# Mutating a minibinder against a phosphoesterase

The target is a phosphoesterase.

Target sequence: MKALILSDSHGLTELLEVISKRHREDVDLMIHCGDSELEIDAKELQGFHVVRGNCDFRGEFPEEFIHQENDVKIYATHGHLYGIKQTLQKLHYRCRELGATIACFGHSHMLGAEVIDGILFINPGSILLPRMRKEKTYAIIDTYGKSAKVIFYSIDGKELLSSSFDLNQ

Starting minibinder sequence: MTPEEAVAQVKARSTDEDVKQMAQLFIYHLKRLRKSGGDPEMLAAIRDNYEEAAEYMQGRPQFAALRPHAEALDRLISEAERQ

A model of the two together, with the target as the first chain:
Amino acid sequence: MKALILSDSHGLTELLEVISKRHREDVDLMIHCGDSELEIDAKELQGFHVVRGNCDFRGEFPEEFIHQENDVKIYATHGHLYGIKQTLQKLHYRCRELGATIACFGHSHMLGAEVIDGILFINPGSILLPRMRKEKTYAIIDTYGKSAKVIFYSIDGKELLSSSFDLNQ
Amino acid sequence: MTPEEAVAQVKARSTDEDVKQMAQLFIYHLKRLRKSGGDPEMLAAIRDNYEEAAEYMQGRPQFAALRPHAEALDRLISEAERQ
């Protein structure tokens, strides 16, 4: 299964469409991890499963998205309700409650991927306001069995980083 | 002139895409602030966005024309937070 993950677009419209058109025929899922700051019916969000971030209006987007496919359960949330700028502990606990194997989140604008206790935590960075690195980014996750490959792209579609992870406990 | 109209002039005169995008973000949040009615959740969201934007602009000279407007937005958010 392939999933396109992006986040923290903060009112951008055209770039969402560009990235969507670039990958939508090649991926099975498209996830926006919040702070889109668009209306829930914005055409630029079509095809995305969008979660609510701290900059979005209350009640328009769901706070979480859950997808099960074979041995993989993806949990997506923005992260602001879990204090992810300080720690992943609360998000990790929620993932264990859900039996999630992959957690996608945003909020910090800092791209990253790491495994903690068999759970892959992915932040795609921001397509507008990246932190720590200069690149504006998104990610694609490719899962097969209990393994995952994560590729980070710059917004122009160039691969920046890729890593493979084992999701076994 | 509204604060949003002042930022729109910076956006219109710039040739730097990063500056244009940041200016549009400021315009959006100035409008949200005016419509907030003092809602603490909306004010917190606007404050969070301002701080992310300010950190992104820090040390980047292309944003010089936006800095007075960032300071104005900071003051307007603070005024709303005190009410």
């Amino acid at each position: 299964m392939k999933a396109l993950i992006l986040s923290d677009s903060h009112g951008l419209t055209e770039l969402l469409e560009v990235i969507s058109k670039r990958h939508r025929e090649d991926v099975d899922l498209m996830i926006h991890c919040g702070d889109s700051e668009l209306e829930i019916d914005a055409k630029e969000l079509q095809g995305f499963h969008v979660v609510r971030g701290n900059c979005d209006f209350r009640g328009e987007f769901p706070e979480e998205f859950i997808h099960q496919e074979n041995d993989v359960k993806i949990y997506a949330t923005h992260g602001h309700l879990y204090g992810i700028k300080q720690t992943l502990q609360k998000l990790h606990y929620r993932c264990r409650e859900l039996g999630a194997t992959i957690a996608c989140f945003g909020h910090s604008h800092m791209l990253g991927a790491e495994v903690i206790d068999g759970i892959l935590f992915i932040n795609p960075g921001s397509i507008l306001l990246p932190r720590m690195r200069k690149e504006k980014t998104y990610a694609i996750i490719d899962t097969y069995g209990k393994s995952a490959k994560v590729i980070f792209y710059s917004i122009d579609g160039k691969e920046l980083l890729s890593s493979s992870f084992d999701l076994n406990q | 002139m509204t604060p949003e109209e002042a930022v729109a002039q910076v956006k219109a005169r710039s040739t730097d895409e990063d500056v244009k995008q940041m200016a549009q973000l400021f315009i959006y949040h100035l409008k949200r602030l005016r419509k907030s009615g003092g809602d603490p959740e909306m004010l917190a969201a606007i404050r969070d966005n301002y701080e992310e934007a300010a950190e992104y602009m820090q040390g980047r000279p292309q944003f010089a024309a936006l800095r007075p407007h960032a300071e104005a937005l900071d003051r307007l958010i603070s005024e709303a937070e005190r009410q």

All structures and binding effects here come from computation rather than measurement.

## Glu55 to Asp

The starting design cannot be placed reliably on the target, so Glu55, in the binder's third helix, has no contacts to assign. What happens when it is shortened to Asp?

Result: Predicted binding is about the same. Asp55 forms a salt bridge with the target's Arg131, but this pairing brings no overall gain. The starting design remains the running best.

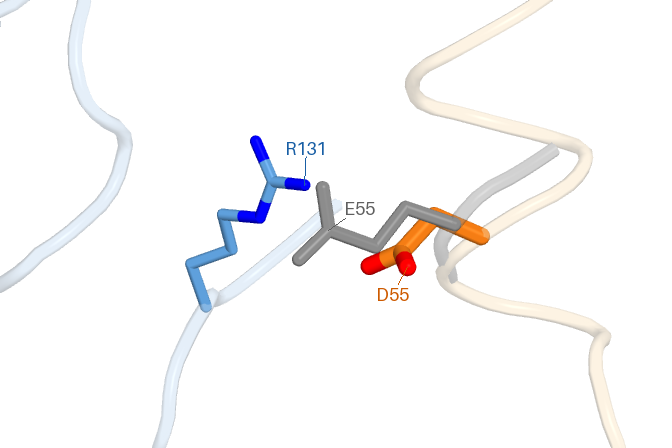
Glu55 to Asp beside the target's Arg131, with the old side chain gray, the new one orange and target residues blue. These views use one predicted model apiece and draw its polar contacts as dashes; a bond that most other predictions lack is treated as absent in the text.

## Glu52 to Asp

Glu52, one turn earlier in that helix, likewise has no dependable contacts. How does the same shortening fare here?

Result: The modelled interface improves, and this variant becomes the running best. Asp52 rests against the target's His109 and forms a salt bridge with Arg131. The charge is unchanged, so the shorter side chain probably holds its carboxylate in a better place.

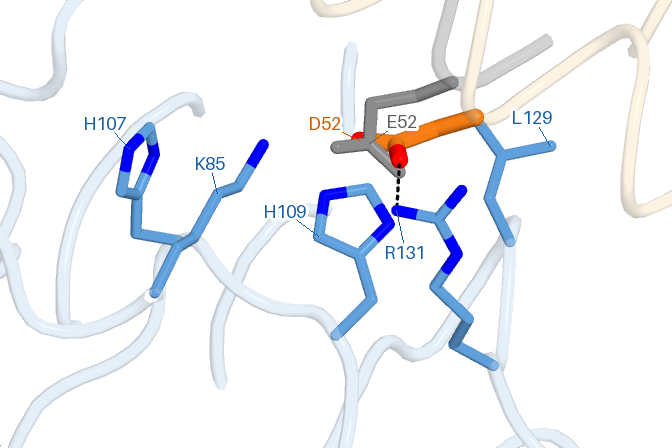
Glu52 to Asp, with the target's His109, Leu129 and Arg131.

## Ala53 to Ser

Ala53, in the binder's third helix, lies against the target's Leu129. What does adding a hydroxyl group do?

Result: The predicted effect is neutral, and Ala53 stays. Ser53 only grazes Leu129, while the binder's Glu41 gains a salt bridge with the target's Arg52. Serine seems small enough to fit, though its hydroxyl offers little to a leucine.

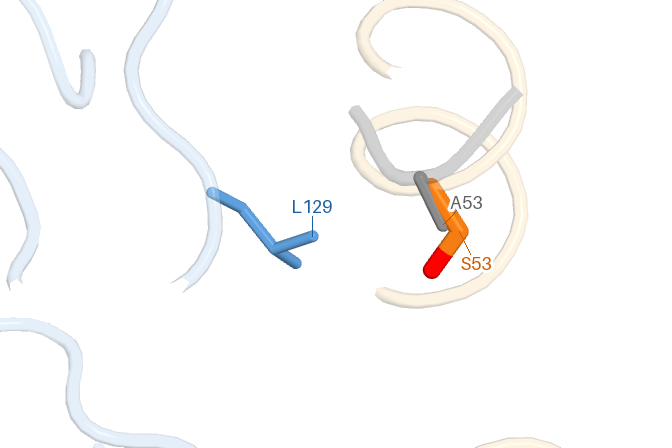
Ala53 to Ser, with the target's Leu129.

## Met42 to Glu

Early in the third helix, the binder's Met42 meets the ring of the target's Phe57. How does a glutamate compare?

Result: The variant underperforms in silico and is dropped. Glu42 still touches Phe57. Elsewhere, binder Leu25 reaches target Leu128, and binder Asn49 gains a hydrogen bond to target Glu37. These additions do not compensate, probably because a carboxylate is a poorer partner for an aromatic ring than methionine's nonpolar chain.

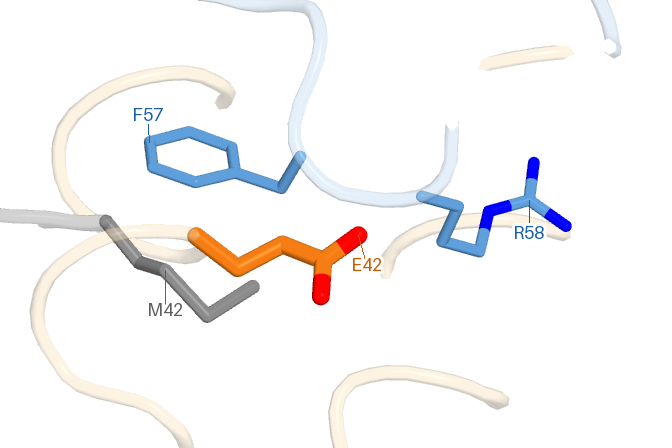
Met42 to Glu, with the target's Phe57 and Arg58.

## Ala53 to Tyr

The binder's Ala53 touches the target's Leu129 with just a methyl group. What if tyrosine takes its place?

Result: The predicted effect is negative, so Ala53 is kept. The binder no longer settles into a reliable position on the target. Since serine is tolerated here, the likely problem is a lack of room for the ring.

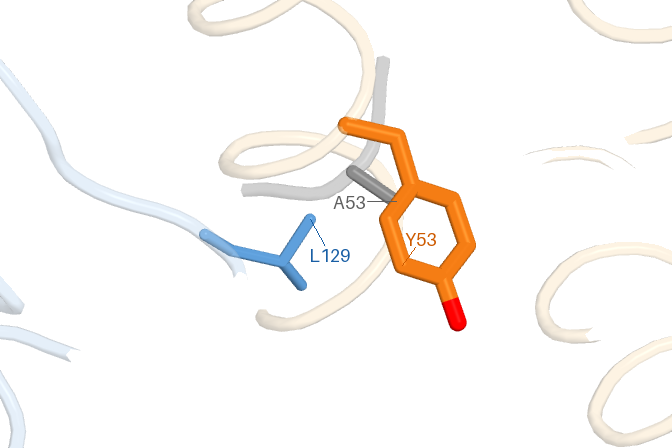
Ala53 to Tyr, with the target's Leu129.

## Leu25 to Val

Leu25, in the binder's second helix, also contacts the target's Leu129. What follows from a mutation to the smaller valine?

Result: Predicted binding is weaker, and the mutation is discarded. Val25 touches Leu128 instead, and the binder's Gln21 loses its contacts with the target's Leu12 and Leu128. Valine's shorter, branched shape may change how the helix sits against these leucines.

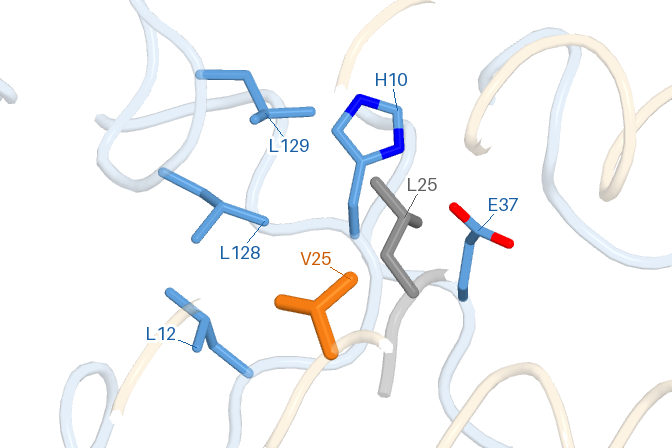
Leu25 to Val, with the target's Leu12, Leu128 and Leu129.

## Leu25 to Tyr

How does the design respond when the binder's Leu25, still against the target's Leu129, becomes a larger aromatic residue?

Result: The modelled interface deteriorates, and Leu25 stays. Tyr25 reaches the target's His10, Leu128 and Leu129, but the binder's Gln21 loses touch with Leu128. With both a smaller and a larger replacement faring worse, leucine's particular shape seems to matter more than broader contact.

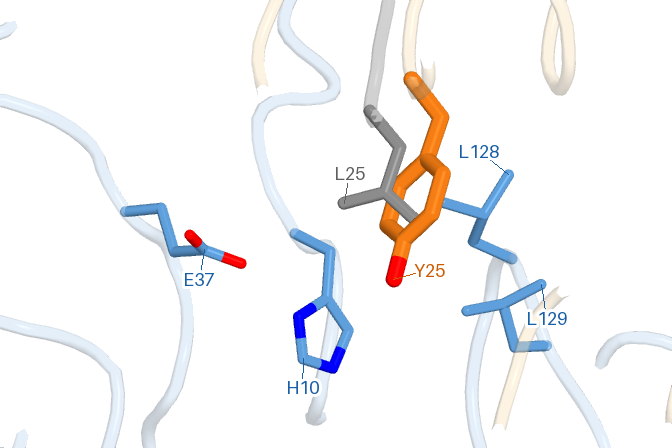
Leu25 to Tyr, with the target's His10, Leu128 and Leu129.

## Asn49 to Ser

In the middle of the third helix, the binder's Asn49 hydrogen bonds to the target's His10 and lies against Cys55. What does serine do here?

Result: Predicted binding is much stronger, making this the running best. Ser49 keeps the Cys55 contact and hydrogen bonds to Glu37 instead of His10. Binder Glu41 now lies against target Arg58 in a salt bridge, and binder Asp52 reaches His10. Meanwhile, binder Arg32 and Ala45 leave target Phe57, and binder Asp48 loses its salt bridge with target Lys85. A smaller polar side chain may let the helix seat itself more favorably.

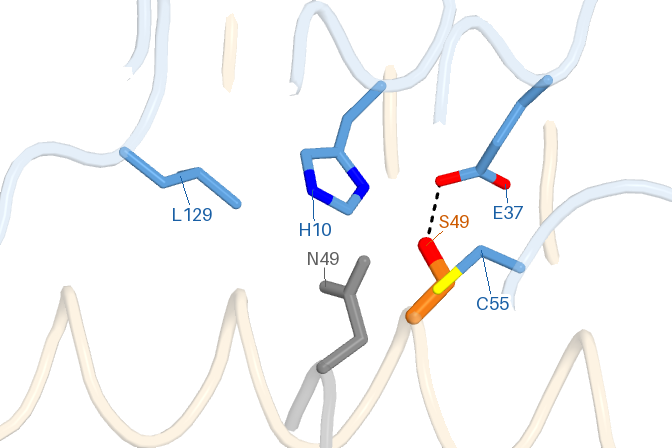
Asn49 to Ser, with the target's His10, Glu37 and Cys55.

## His29 to Gln

His29, in the binder's second helix, only brushes the target's Glu37. Does glutamine change the picture?

Result: The variant performs about equally in silico and is not kept. Gln29 has no lasting contact with the target, although binder Tyr28 gains one with target Gly11, and binder Arg32 with target Glu37 and Phe57. Position 29 appears peripheral.

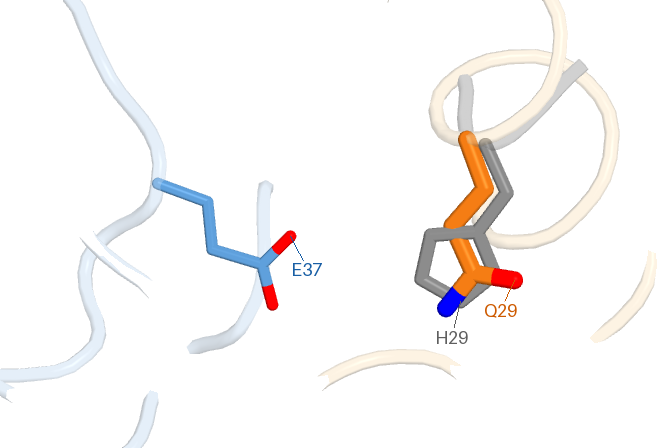
His29 to Gln, with the target's Glu37.

## Asp39 to Leu

Asp39, in the loop between the binder's second and third helices, makes glancing contact with the target's Phe57. What is the effect of a hydrophobic leucine?

Result: The modelled interface is about as good as before, and Asp39 stays. Leu39 finds no consistent partner, which probably explains why its hydrophobicity adds nothing. Binder Arg32 gains contact with target Glu37 and Phe57, and binder Ala45 with Phe57, without net benefit.

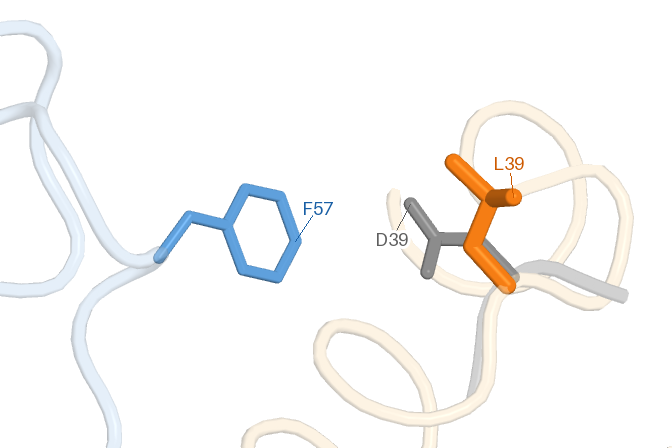
Asp39 to Leu, with the target's Phe57.

## Tyr28 to Lys

Tyr28, in the binder's second helix, lies against the target's Glu37 and hydrogen bonds to its backbone. How does a positively charged lysine fare?

Result: The predicted effect is strongly negative, so Tyr28 remains. Lys28 merely skims the target's Gly11 and Glu37. Binder Ser49 loses its hydrogen bond to Glu37, and binder Glu41 parts from target Arg58. Binder Arg32 and Ala45 regain target Phe57, and binder Asp48 pairs with target Lys85 again. Opposite charge apparently cannot replace a ring that holds a hydrogen-bonding group in place.

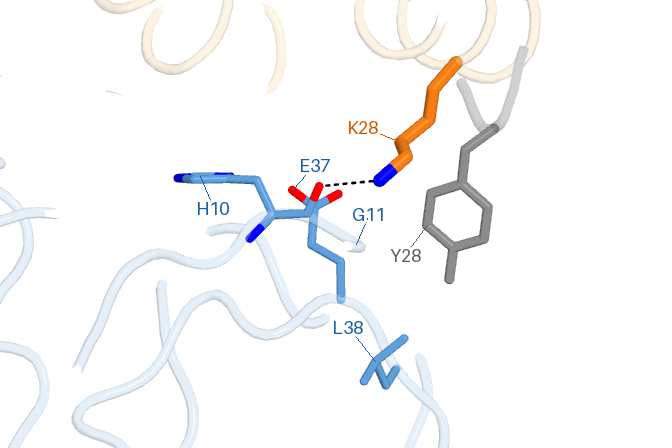
Tyr28 to Lys, with the target's Gly11 and Glu37.

## Met22 to Leu

Met22, in the binder's second helix, nestles against the target's Leu129. What happens with leucine?

Result: Predicted binding hardly changes, and Met22 is retained. Leu22 makes the same contact, suggesting that either medium-sized hydrophobic side chain can serve.

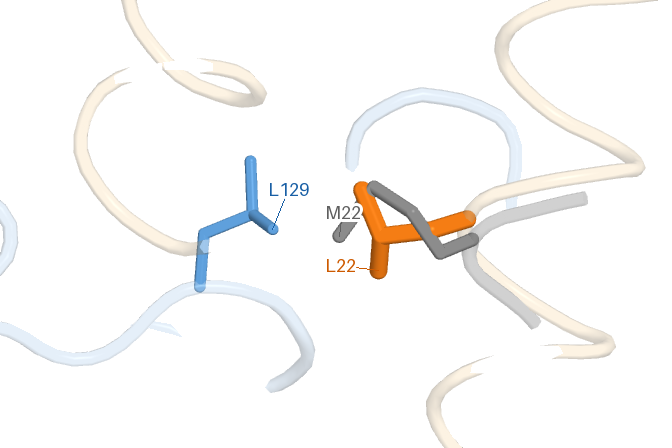
Met22 to Leu, with the target's Leu129.

## Tyr28 to His

The binder's Tyr28 still rests on the target's Glu37 and bonds to its backbone. How does histidine compare?

Result: This variant outperforms the running best in silico and replaces it. His28 touches the target's Gly11 and Glu37, keeps the backbone hydrogen bond and adds one to the Glu37 side chain. Binder Arg32 gains contact with target Glu37 and Phe57, and binder Ala45 with Phe57. Binder Gln21 no longer touches target Leu12, and binder Glu41 no longer lies against target Arg58. Histidine probably succeeds by keeping a ring, which lysine lacks, while engaging Glu37 more fully than tyrosine.

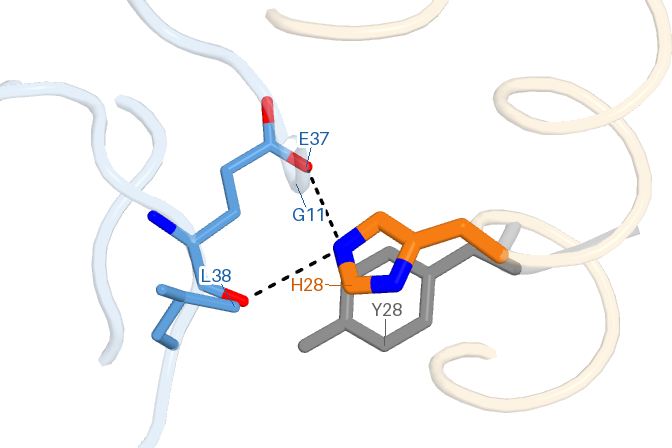
Tyr28 to His, with the target's Gly11, Glu37 and Leu38.

## Tyr56 to Glu

Tyr56, late in the binder's third helix, covers the target's Leu129 and Pro130. What does an acidic side chain do here?

Result: Predicted binding weakens, and the mutation is set aside. Glu56 touches Leu129 but not Pro130, and the binder's Met22 also loses Leu129. A narrow, charged side chain probably covers this nonpolar patch less well than a ring.

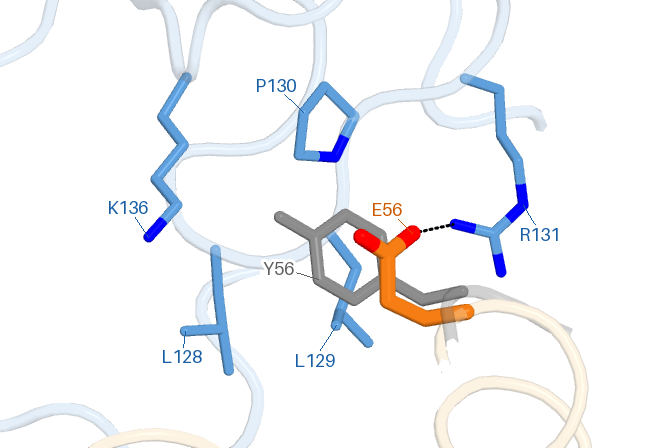
Tyr56 to Glu, with the target's Leu129, Pro130 and Arg131.

## Ser49 to Gln

The binder's Ser49 hydrogen bonds to the target's Glu37 and touches Cys55. What if it becomes the longer glutamine?

Result: The modelled interface deteriorates sharply, so Ser49 stays. Gln49 touches His10 and Cys55 and, like asparagine, hydrogen bonds to His10. Binder His28 loses its bond to the Glu37 backbone, binder Gln21 leaves target Leu128, and binder Ile46 leaves target Phe57, although binder Leu25 gains target Leu128 and Leu129. Both amides fare far worse than serine, which suggests that space is tight here.

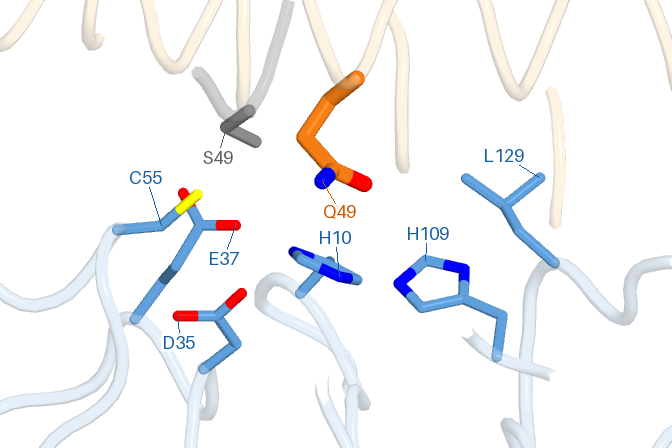
Ser49 to Gln, with the target's His10, Glu37 and Cys55.

## Tyr56 to Phe

The binder's Tyr56 spans the target's Leu129 and Pro130. What follows when its hydroxyl is removed?

Result: In silico the two designs are about level, and Tyr56 is kept. Phe56 preserves both contacts, so the ring seems to do the work.

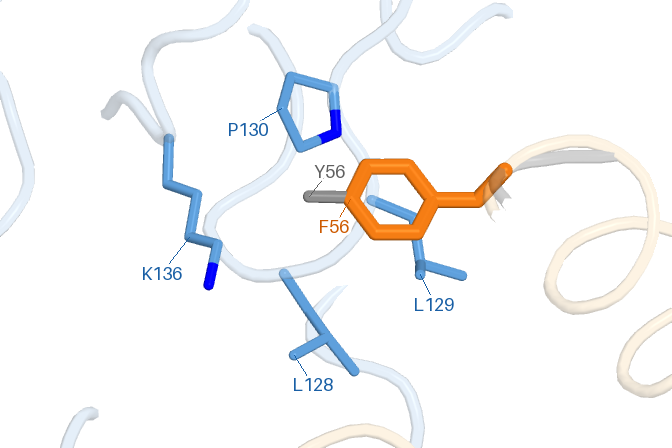
Tyr56 to Phe, with the target's Leu129 and Pro130.

## Tyr56 to Trp

How does the larger tryptophan fare in place of the binder's Tyr56, over the target's Leu129 and Pro130?

Result: The predicted effect is negligible, leaving the running best unchanged. Trp56 keeps both contacts, reaches the target's Lys136 and hydrogen bonds to the backbone of Pro130. The contacts do not explain why these additions bring no gain.

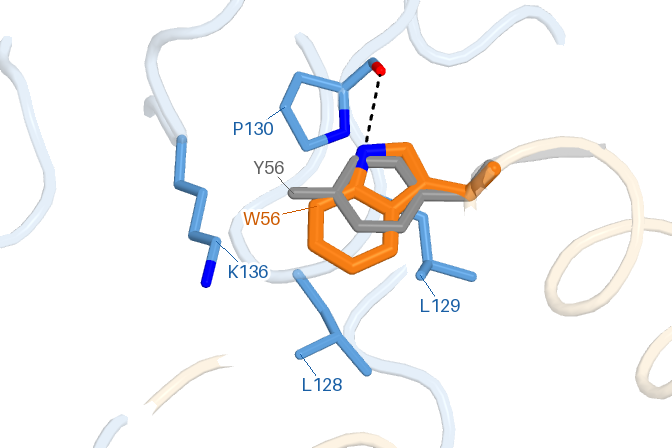
Tyr56 to Trp, with the target's Leu129, Pro130 and Lys136.

## Ala45 to Ser

Ala45, in the binder's third helix, sits against the target's Cys55 and Phe57. What does a hydroxyl change here?

Result: Predicted binding stays much the same, and Ala45 remains. Ser45 keeps both contacts and adds a hydrogen bond to the backbone of the target's Asn54. The cost of taking the hydroxyl out of water may offset that bond.

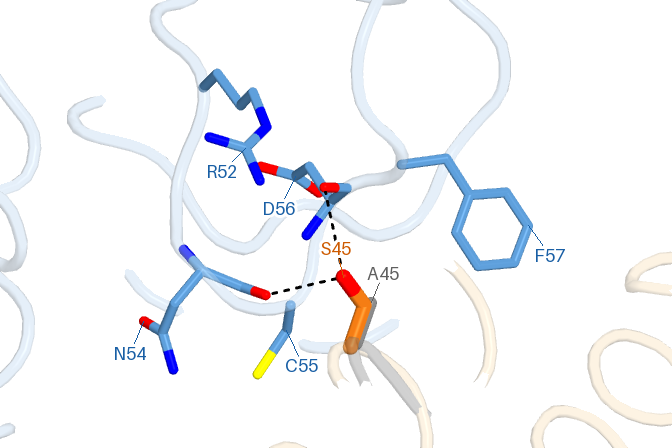
Ala45 to Ser, with the target's Asn54, Cys55 and Phe57.

## The best design

The overall best carries Glu52 to Asp, Asn49 to Ser and Tyr28 to His. Its predicted binding is much stronger than the starting design's, and its interface is modelled with confidence.

Final sequence: MTPEEAVAQVKARSTDEDVKQMAQLFIHHLKRLRKSGGDPEMLAAIRDSYEDAAEYMQGRPQFAALRPHAEALDRLISEAERQ

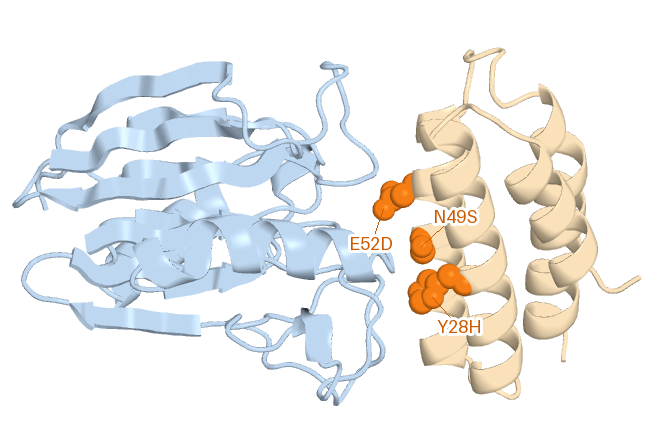
The whole final complex, with the target pale blue, the binder pale orange and the side chains that differ from the start as orange spheres.

## What the target wants from a binder

The predictions favor a binder whose second and third helices present compact polar groups to the target's loops. At binder position 49, they favor a small serine bonding to target Glu37. At position 28, they favor a hydrogen-bonding ring, with histidine engaging both the backbone and side chain of Glu37. At position 52, they favor the short aspartate, which pairs with target Arg131 and touches His10 and His109, despite the like charge of Asp35 nearby.

Around these, the modelled interface relies on well-fitted nonpolar contacts. The target's Leu129 and Pro130 suit an aromatic residue at binder position 56, and Leu129 accepts methionine or leucine at 22. Leucine is preferred at binder position 25, small residues fit at 45 and 53, and methionine at 42 suits target Phe57. Further salt bridges join binder Asp18, Arg32, Lys35, Glu41 and Glu55 to target Lys136, Glu37, Glu39, Arg58 and Arg131, respectively, though their individual worth is not established.

The predictions disfavor amides at binder position 49, lysine at 28, glutamate at 42, 52 or 56, valine or tyrosine at 25, and a bulky ring at 53. Added contacts alone do not ensure stronger predicted binding, so a side chain is best judged by how the whole interface settles around it.